Designing a nanobody against DDX18

Target, the helicase ATP-binding domain of human DDX18: IRPLLEGRDLLAAAKTGSGKTLAFLIPAVELIVKLRFMPRNGTGVLILSPTRELAMQTFGVLKELMTHHVHTYGLIMGGSNRSAEAQKLGNGINIIVATPGRLLDHMQNTPGFMYKNLQCLVIDEADRILDVGFEEELKQIIKLLPTRRQTMLFSATQTRKVEDLARISLKKEPLY

Starting nanobody: DVQLVESGGGLVQPGGSLRLSCAASGFSIGDAPSGWFRQAPGKEREFIGAILSRSNKAYYEVSEKGRFTISRDNSKNTLYLQMNSLRPEDTAVYYCAAILLRRPRRFDFYWGQGTLVTVSS

The predicted pose of the binder on its target:
């Protein structure tokens, strides 16, 4: 289980509900708190999920962890009120849980969305994100994000598409 | 140098209790999120729970609530896992882990070597 858990960027095989959600949310919250993010700093952690359902599950856990913190957090997903999301993004969201399509729309079309200070990208259930057809959106998201970041990639299976995604989204040379 | 060393594992009968310790060196345990994982034979490494930095509250995977308690003693630089009502399916190697924020603004996971807990009659 340790071949991909080396240093700065992580590729891990994990199943839904196995505890992986806390494994990436805890570092995400720690990073935002320790770096003393304010709403004006924009987004410091971005968490991508393949479906609205998983995004809502992850957001529920995040909400519990954030109960004692003043940092902003939000859910960005297709099928929700875009104008309300845009307003929240304009005010600054430090930790975002999102589905790829709506997130890319905001990155391209919501001027107040500040993501240049991103510290960590989490790609949850990468094999499912690719299977439901978000490959192009994901690639565009990665191109827009700061290259100096930490990336965590979680997938239940290691398909060719997941390996290709890992190559473009992670730093070369995961340490074994 | 950052080091985590687990101890307290062993053989215990079903229904029994065991307290695991994780001695940290090279950093202050209170300044880093830290927690426990386990890995049963033939299974994936499984999250048990963790304590965030600057907090006394532990967060647990739902299935482990009520039987396991995580605590931290900053004066001894040690993380603890109290396990009660142990069952044979709790048999696993138990790992301590911590997350350290490295400069510039990166975090790394650090793991102990593990301590074996066997629950059987």
């Amino acid at each position: 289980i340790r071949p991909l858990l080396e240093g700065r960027d992580l590729l891990a095989a994990a199943k839904t509900g196995s505890g992986k959600t806390l494994a990436f949310l805890i570092p995400a919250v720690e990073l935002i708190v320790k770096l003393r993010f304010m709403p004006r700093n924009g987004t410091g952690v971005l968490i991508l999920s393949p479906t609205r359902e998983l995004a809502m599950q992850t957001f529920g856990v995040l909400k519990e962890l954030m109960t004692h913190h003043v940092h902003t957090y939000g859910l960005i997903m297709g099928g929700s009120n875009r104008s309300a999301e845009a307003q929240k993004l304009g005010n600054g969201i430090n930790i975002i849980v999102a589905t790829p399509g709506r997130l890319l729309d905001h990155m391209q079309n919501t001027p107040g969305f500040m993501y240049k200070n991103l510290q960590c990208l989490v790609i949850d259930e990468a094999d499912r994100i690719l299977d439901v057809g978000f490959e192009e959106e994901l690639k565009q998201i990665i191109k827009l994000l700061p290259t100096r970041r930490q990336t965590m990639l979680f997938s239940a299976t290691q398909t060719r598409k997941v390996e290709d995604l890992a190559r473009i989204s992670l730093k070369k040379e995961p340490l074994y | 140098d950052v080091q985590l060393v687990e101890s307290g594992g062993g053989l215990v009968q079903p229904g029994g209790s065991l307290r695991l310790s994780c001695a940290a060196s090279g950093f202050s345990i209170g300044d880093a999120p830290s927690g426990w994982f386990r890995q049963a034979p033939g299974k994936e490494r499984e999250f048990i729970g963790a304590i965030l930095s600057r907090s006394n509250k532990a967060y647990y995977e739902v299935s482990e609530k009520g039987r396991f308690t995580i605590s931290r003693d900053n004066s001894k630089n040690t993380l603890y896992l109290q396990m009660n009502s142990l069952r044979p399916e709790d048999t696993a190697v138990y790992y301590c882990a911590a997350i350290l924020l490295r400069r510039p603004r990166r975090f790394d996971f650090y793991w102990g070597q593990g301590t074996l807990v066997t629950v059987s009659s």

The site centers on a helical stretch of the target carrying hydrophobic L22, I26, P27, L31 and L35 alongside charged E30 and K34, with strand residues C120, Q150 and M152 nearby. All three binder CDR loops and part of the framework make contact. Residues are numbered sequentially along each chain, not by an antibody scheme. All structures and binding effects here are computed, and none has been tested by experiment.

1. What does S28T+R102E+D108Y do to the starting design? Binder S28 in CDR1 and R102 in CDR3 have no lasting target contact, while D108 in CDR3 grazes target G7 and R8. By the model, the variant is about as likely to bind, so the start remains the current lead. Y108 rests against target E6 and G7, while T28 and E102 stay free. The added aromatic contact brings no net gain in this combination.

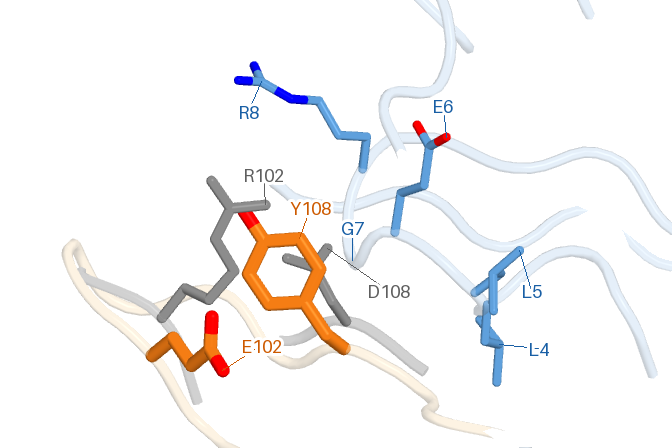
D108Y and R102E are shown with target L4 through R8, with old side chains gray, new ones orange and target residues blue. Here and below, any dashes link polar atoms that lie close in one sampled model; the text counts only contacts that most of the models share.

2. How does P33Y+S53E+R105Y fare? Binder P33 in CDR1 lies against target I26 and E30, S53 in CDR2 hydrogen-bonds to E30, and R105 in CDR3 touches L35. Predicted binding becomes far less likely, and the variant is dropped. It has no reliable placement from which to read contacts. Tyrosine may crowd the helix, and glutamate may repel target E30, but neither effect is isolated.

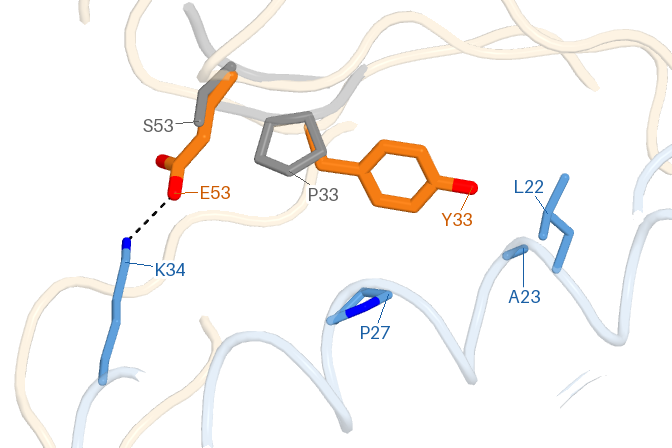
P33Y and S53E appear with target L22, A23, P27 and K34, with the old binder overlaid on the new pose.

3. What follows from L101F+R102E+F109W, all in CDR3? Binder L101 touches target K34, R102 has no stable partner, and F109 sits on target P27. The model finds this variant more likely to bind, and it becomes the current lead. The binder shifts, with F101 covering target E30 and K34. W109 meets target I26 and P27 and hydrogen-bonds to the A23 backbone. Larger rings and the tryptophan NH donor plausibly suit the helix, though no single mutation can be credited.

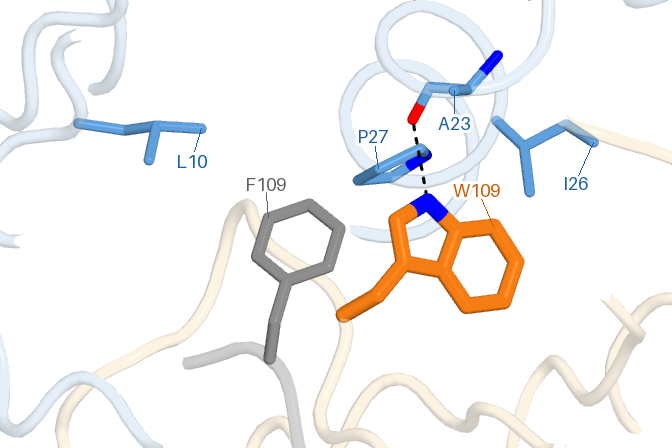
F109W is shown with target L10, A23, I26 and P27.

4. What happens with R103I+R105V in CDR3? Binder R103 has no persistent contact, and R105 now only brushes target Q150. The modeled chance of binding hardly moves, and the current lead stays. Both new side chains reach target L5, and V105 also meets L35. The binder shifts and W109 loses its hydrogen bond to target A23, so gains and losses may cancel.

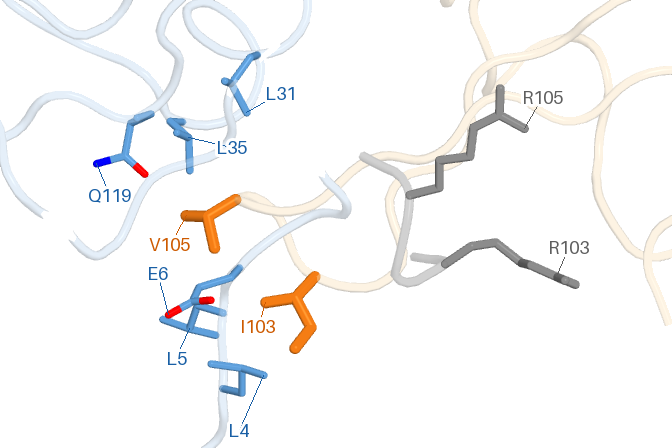
R103I and R105V appear with target L5, L31 and L35, with the old binder overlaid on the new pose.

5. How does R105L+F107Y compare? Binder R105 skims target Q150, while F107 in CDR3 nestles among target A28, L31, C120, Q150 and M152. This variant is less likely to bind, by the model, and is set aside. In a shifted pose, L105 touches target R148 and Y107 keeps most of the old ring's neighbors. A hydroxyl may be costly in this largely nonpolar pocket, although the leucine could also contribute.

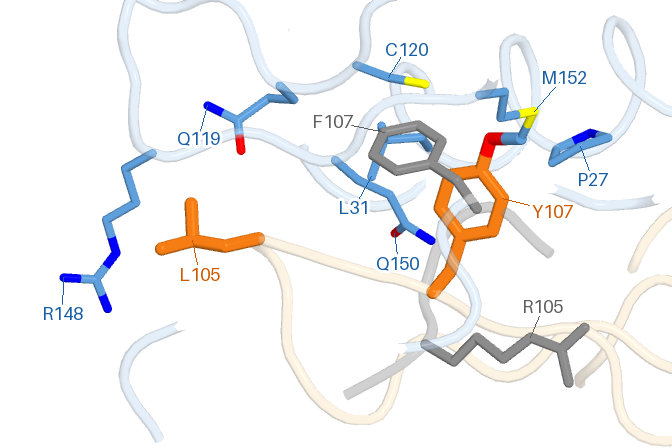
F107Y and R105L are shown with target L31, C120, R148, Q150 and M152.

6. What comes of P104D+R105I? Binder P104 in CDR3 lies on target E6, and R105 has only a glancing contact with Q150. The model suggests binding is probably less likely, so the current lead holds. D104 hydrogen-bonds to the target backbone at P3, L4 and R8, and I105 meets target R8 and L175. The binder moves, however, losing some packing on target A23 and I26. The new polar bonds may not repay that loss.

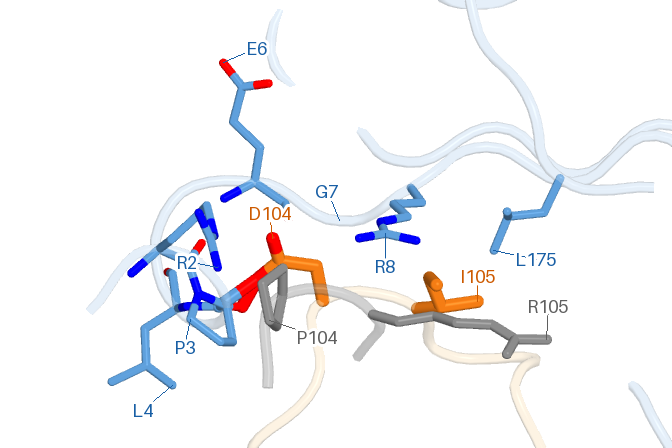
P104D and R105I are shown with target P3, L4, E6, R8 and L175.

7. What is the effect of R105S+D108Y? Binder R105 grazes target Q150, and D108 lightly touches L5, L10, P27 and Q150. Binding is more likely by the model, making this the current lead. With the pose shifted, S105 touches target L35 and Y108 spreads across target L4 through G7. The ring plausibly covers this segment better than aspartate does. Since D108Y brings no net gain in variant 1, the serine or the surrounding sequence may matter too.

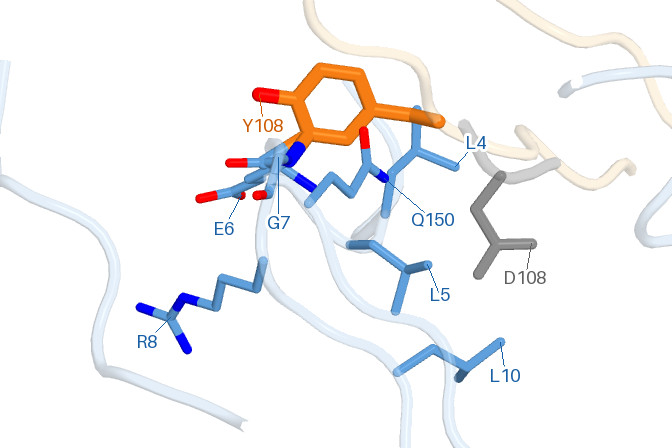
D108Y is shown with target L4 through R8, L10 and Q150.

8. Where does P33A+S34T take the design? In CDR1, binder P33 contacts target I26 and E30, while S34 has no regular partner. The variant is predicted to be more likely to bind and takes over as the current lead. A33 keeps the contact with target E30, T34 stays off the target, and binder S53 gains a backbone hydrogen bond to E30. Removing the rigid proline may let the loops settle against the helix, though threonine could help indirectly.

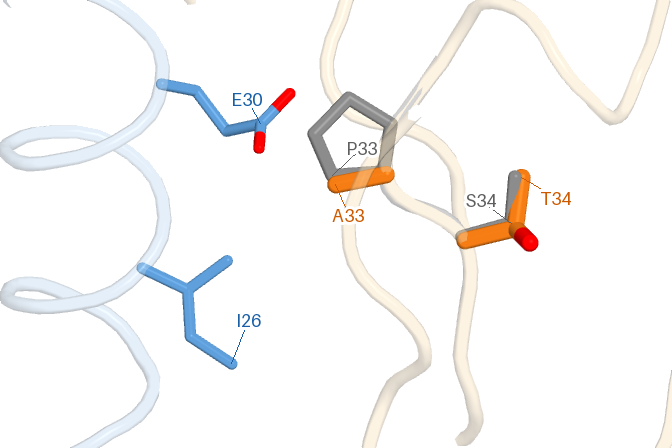
P33A and S34T are shown with target I26 and E30.

9. What does A33G+W109F change? Binder A33 rests on target E30, and W109 lies on P27 while hydrogen-bonding to the A23 backbone. The model rates binding less likely, and neither mutation is kept. G33 scarcely reaches target E30, and F109 touches target L10 and P27 but has no side-chain donor. Losing the methyl group, the hydrogen bond or both is a likely cause.

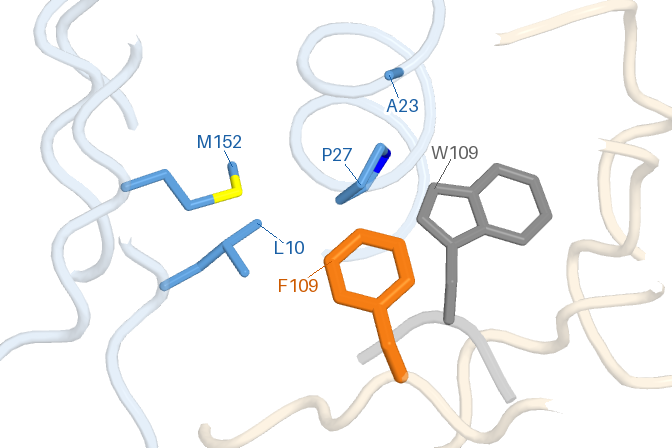
W109F is shown with target L10, A23, P27 and M152.

10. How does the design respond to E102M+F107Y? Binder E102 has no lasting contact, while F107 fills the pocket formed by target P27, L31, C120, Q150 and M152. The variant is far less likely to bind, by the model, and is discarded. M102 stays free, while Y107 hydrogen-bonds to target Q150 but leaves L31 and C120. Binder W109 also loses its bond to target A23. Together with variant 5, this suggests that the pocket accommodates a hydroxyl poorly.

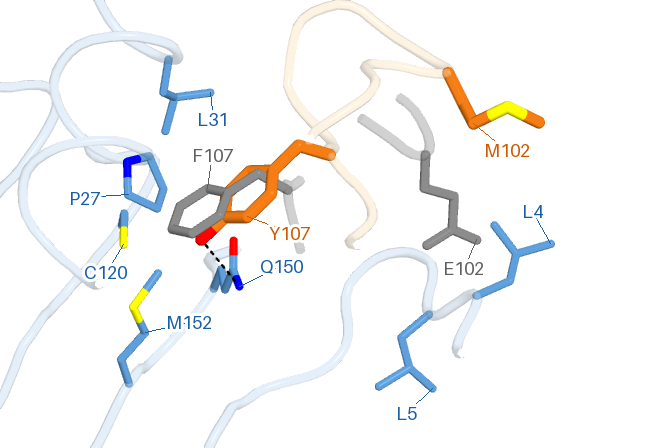
F107Y and E102M are shown with target P27, L31, C120, Q150 and M152.

11. What about E102P+P104D+S105I? Binder E102 is off the interface, while P104 and S105 both skim target L31 and L35. The computed likelihood of binding falls, leaving the current lead in place. I105 meets target L35 and Q119, but P102 and D104 find no stable partner. Binder F107 loses target L31 and C120, and W109 loses its hydrogen bond. A change in loop shape may be unseating both rings.

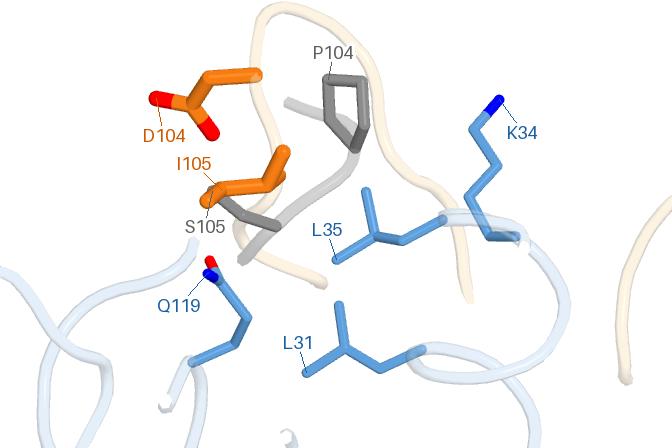
S105I and P104D are shown with target L31, K34, L35 and Q119.

12. How does A32V+S105I turn out? Binder A32 in CDR1 has no consistent contact, and S105 brushes target L31, L35, Q119 and Q150. The model sees little difference in the chance of binding, so the current lead is retained. V32 just reaches target E30, and I105 leans on Q119. As the pose shifts, binder E44 gains contacts with target A12 and A13 while binder F101 loses E30, perhaps an even trade.

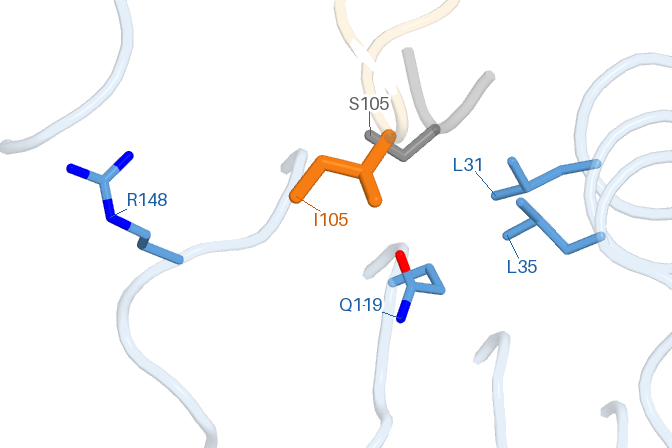
S105I is shown with target L31, L35, Q119 and R148.

13. What results from R106Q+W109Y? Binder R106 in CDR3 forms a salt bridge with target E173 and hydrogen-bonds to the G7 backbone, while W109 engages target A23 and P27. By the model, binding is less likely, and the variant is not carried forward. Q106 hydrogen-bonds to target R8, and Y109 keeps both A23 and P27 and adds L5. The lost salt bridge may be responsible, as may a shift that takes binder F107 off target L31.

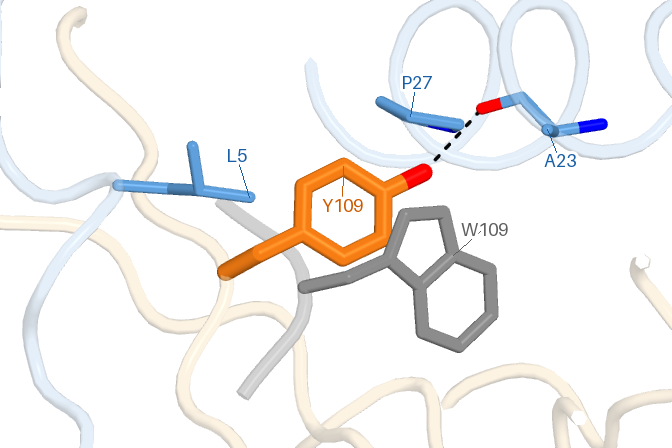
W109Y is shown with target L5, A23 and P27.

14. What does A33H+W109L do? Binder A33 touches target E30, and W109 contacts P27 and the A23 backbone. The predicted chance of binding drops sharply, and the current lead stands. The placement is too uncertain to assign contacts. Histidine may be too bulky at position 33, as tyrosine may be in variant 2, and leucine lacks both the ring and the donor of tryptophan.

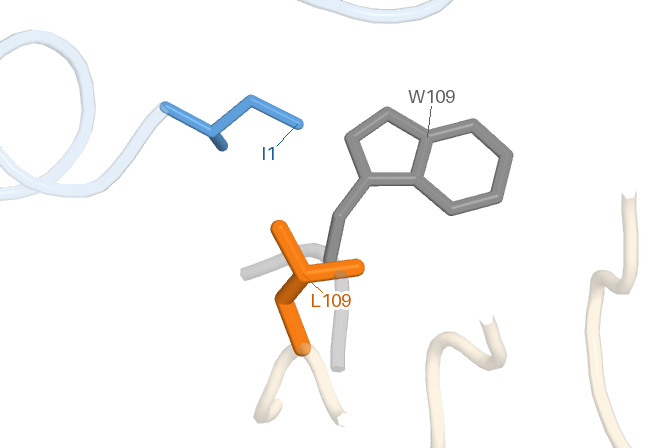
W109L appears with target I1, with the old binder overlaid on the new pose.

15. How does Y59F+P104W fare? Binder Y59 in CDR2 lies against target L22 and L65, and P104 grazes L31, K34 and L35. Binding is about equally likely in the model, so the current lead is unchanged. In a shifted pose, F59 keeps target L65 and W104 reaches R148. Neither the hydroxyl at 59 nor the proline at 104 appears essential, although opposing effects could cancel.

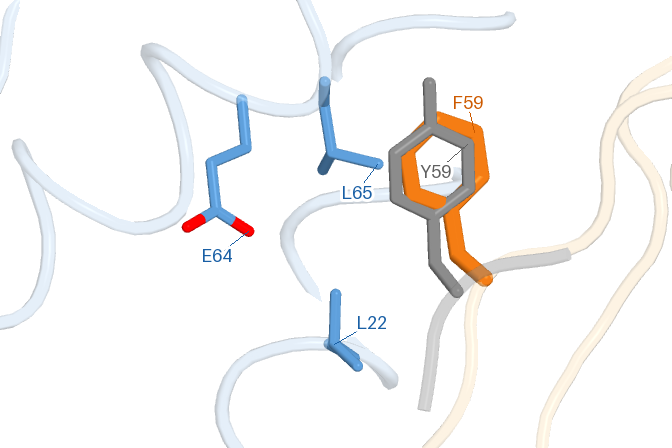
Y59F is shown with target L22, E64 and L65.

The best design overall is variant 8, which carries P33A+S34T+L101F+R102E+R105S+D108Y+F109W. By the model, it is far more likely to bind than the start, and its interface is predicted with moderate confidence.

Final nanobody: DVQLVESGGGLVQPGGSLRLSCAASGFSIGDAATGWFRQAPGKEREFIGAILSRSNKAYYEVSEKGRFTISRDNSKNTLYLQMNSLRPEDTAVYYCAAILFERPSRFYWYWGQGTLVTVSS

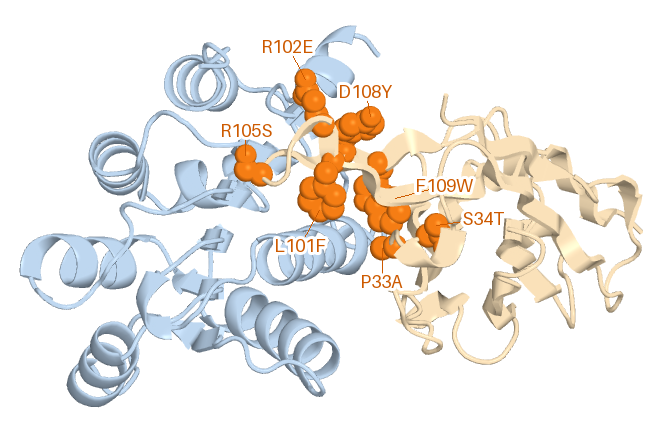
The whole final complex shows the target in pale blue and the binder in pale orange, with side chains that differ from the start as orange spheres.

The predictions favor an aromatic CDR3 against this target. Phenylalanine at binder 107 fills the pocket around target L31, C120 and M152, while tryptophan at 109 covers target P27 and bonds to the A23 backbone. Binder F101 lies along target E30, L31 and K34, Y108 covers target L5, and a positive R106 pairs with target E173. Outside CDR3, the model favors a small alanine at 33 and a hydrogen-bonding serine at 53, both facing target E30. Binder F47, L52, Y59 and I99 supply hydrophobic packing around target L22 and I26.

The predictions disfavor variants with tyrosine at 107, a bulky ring or glycine at 33, aspartate at 104, or a smaller replacement for W109. Extra contacts from positions 103 to 105 bring no modeled gain when contacts with the central helix are lost. Because every variant combines mutations, these preferences for single positions remain inferences.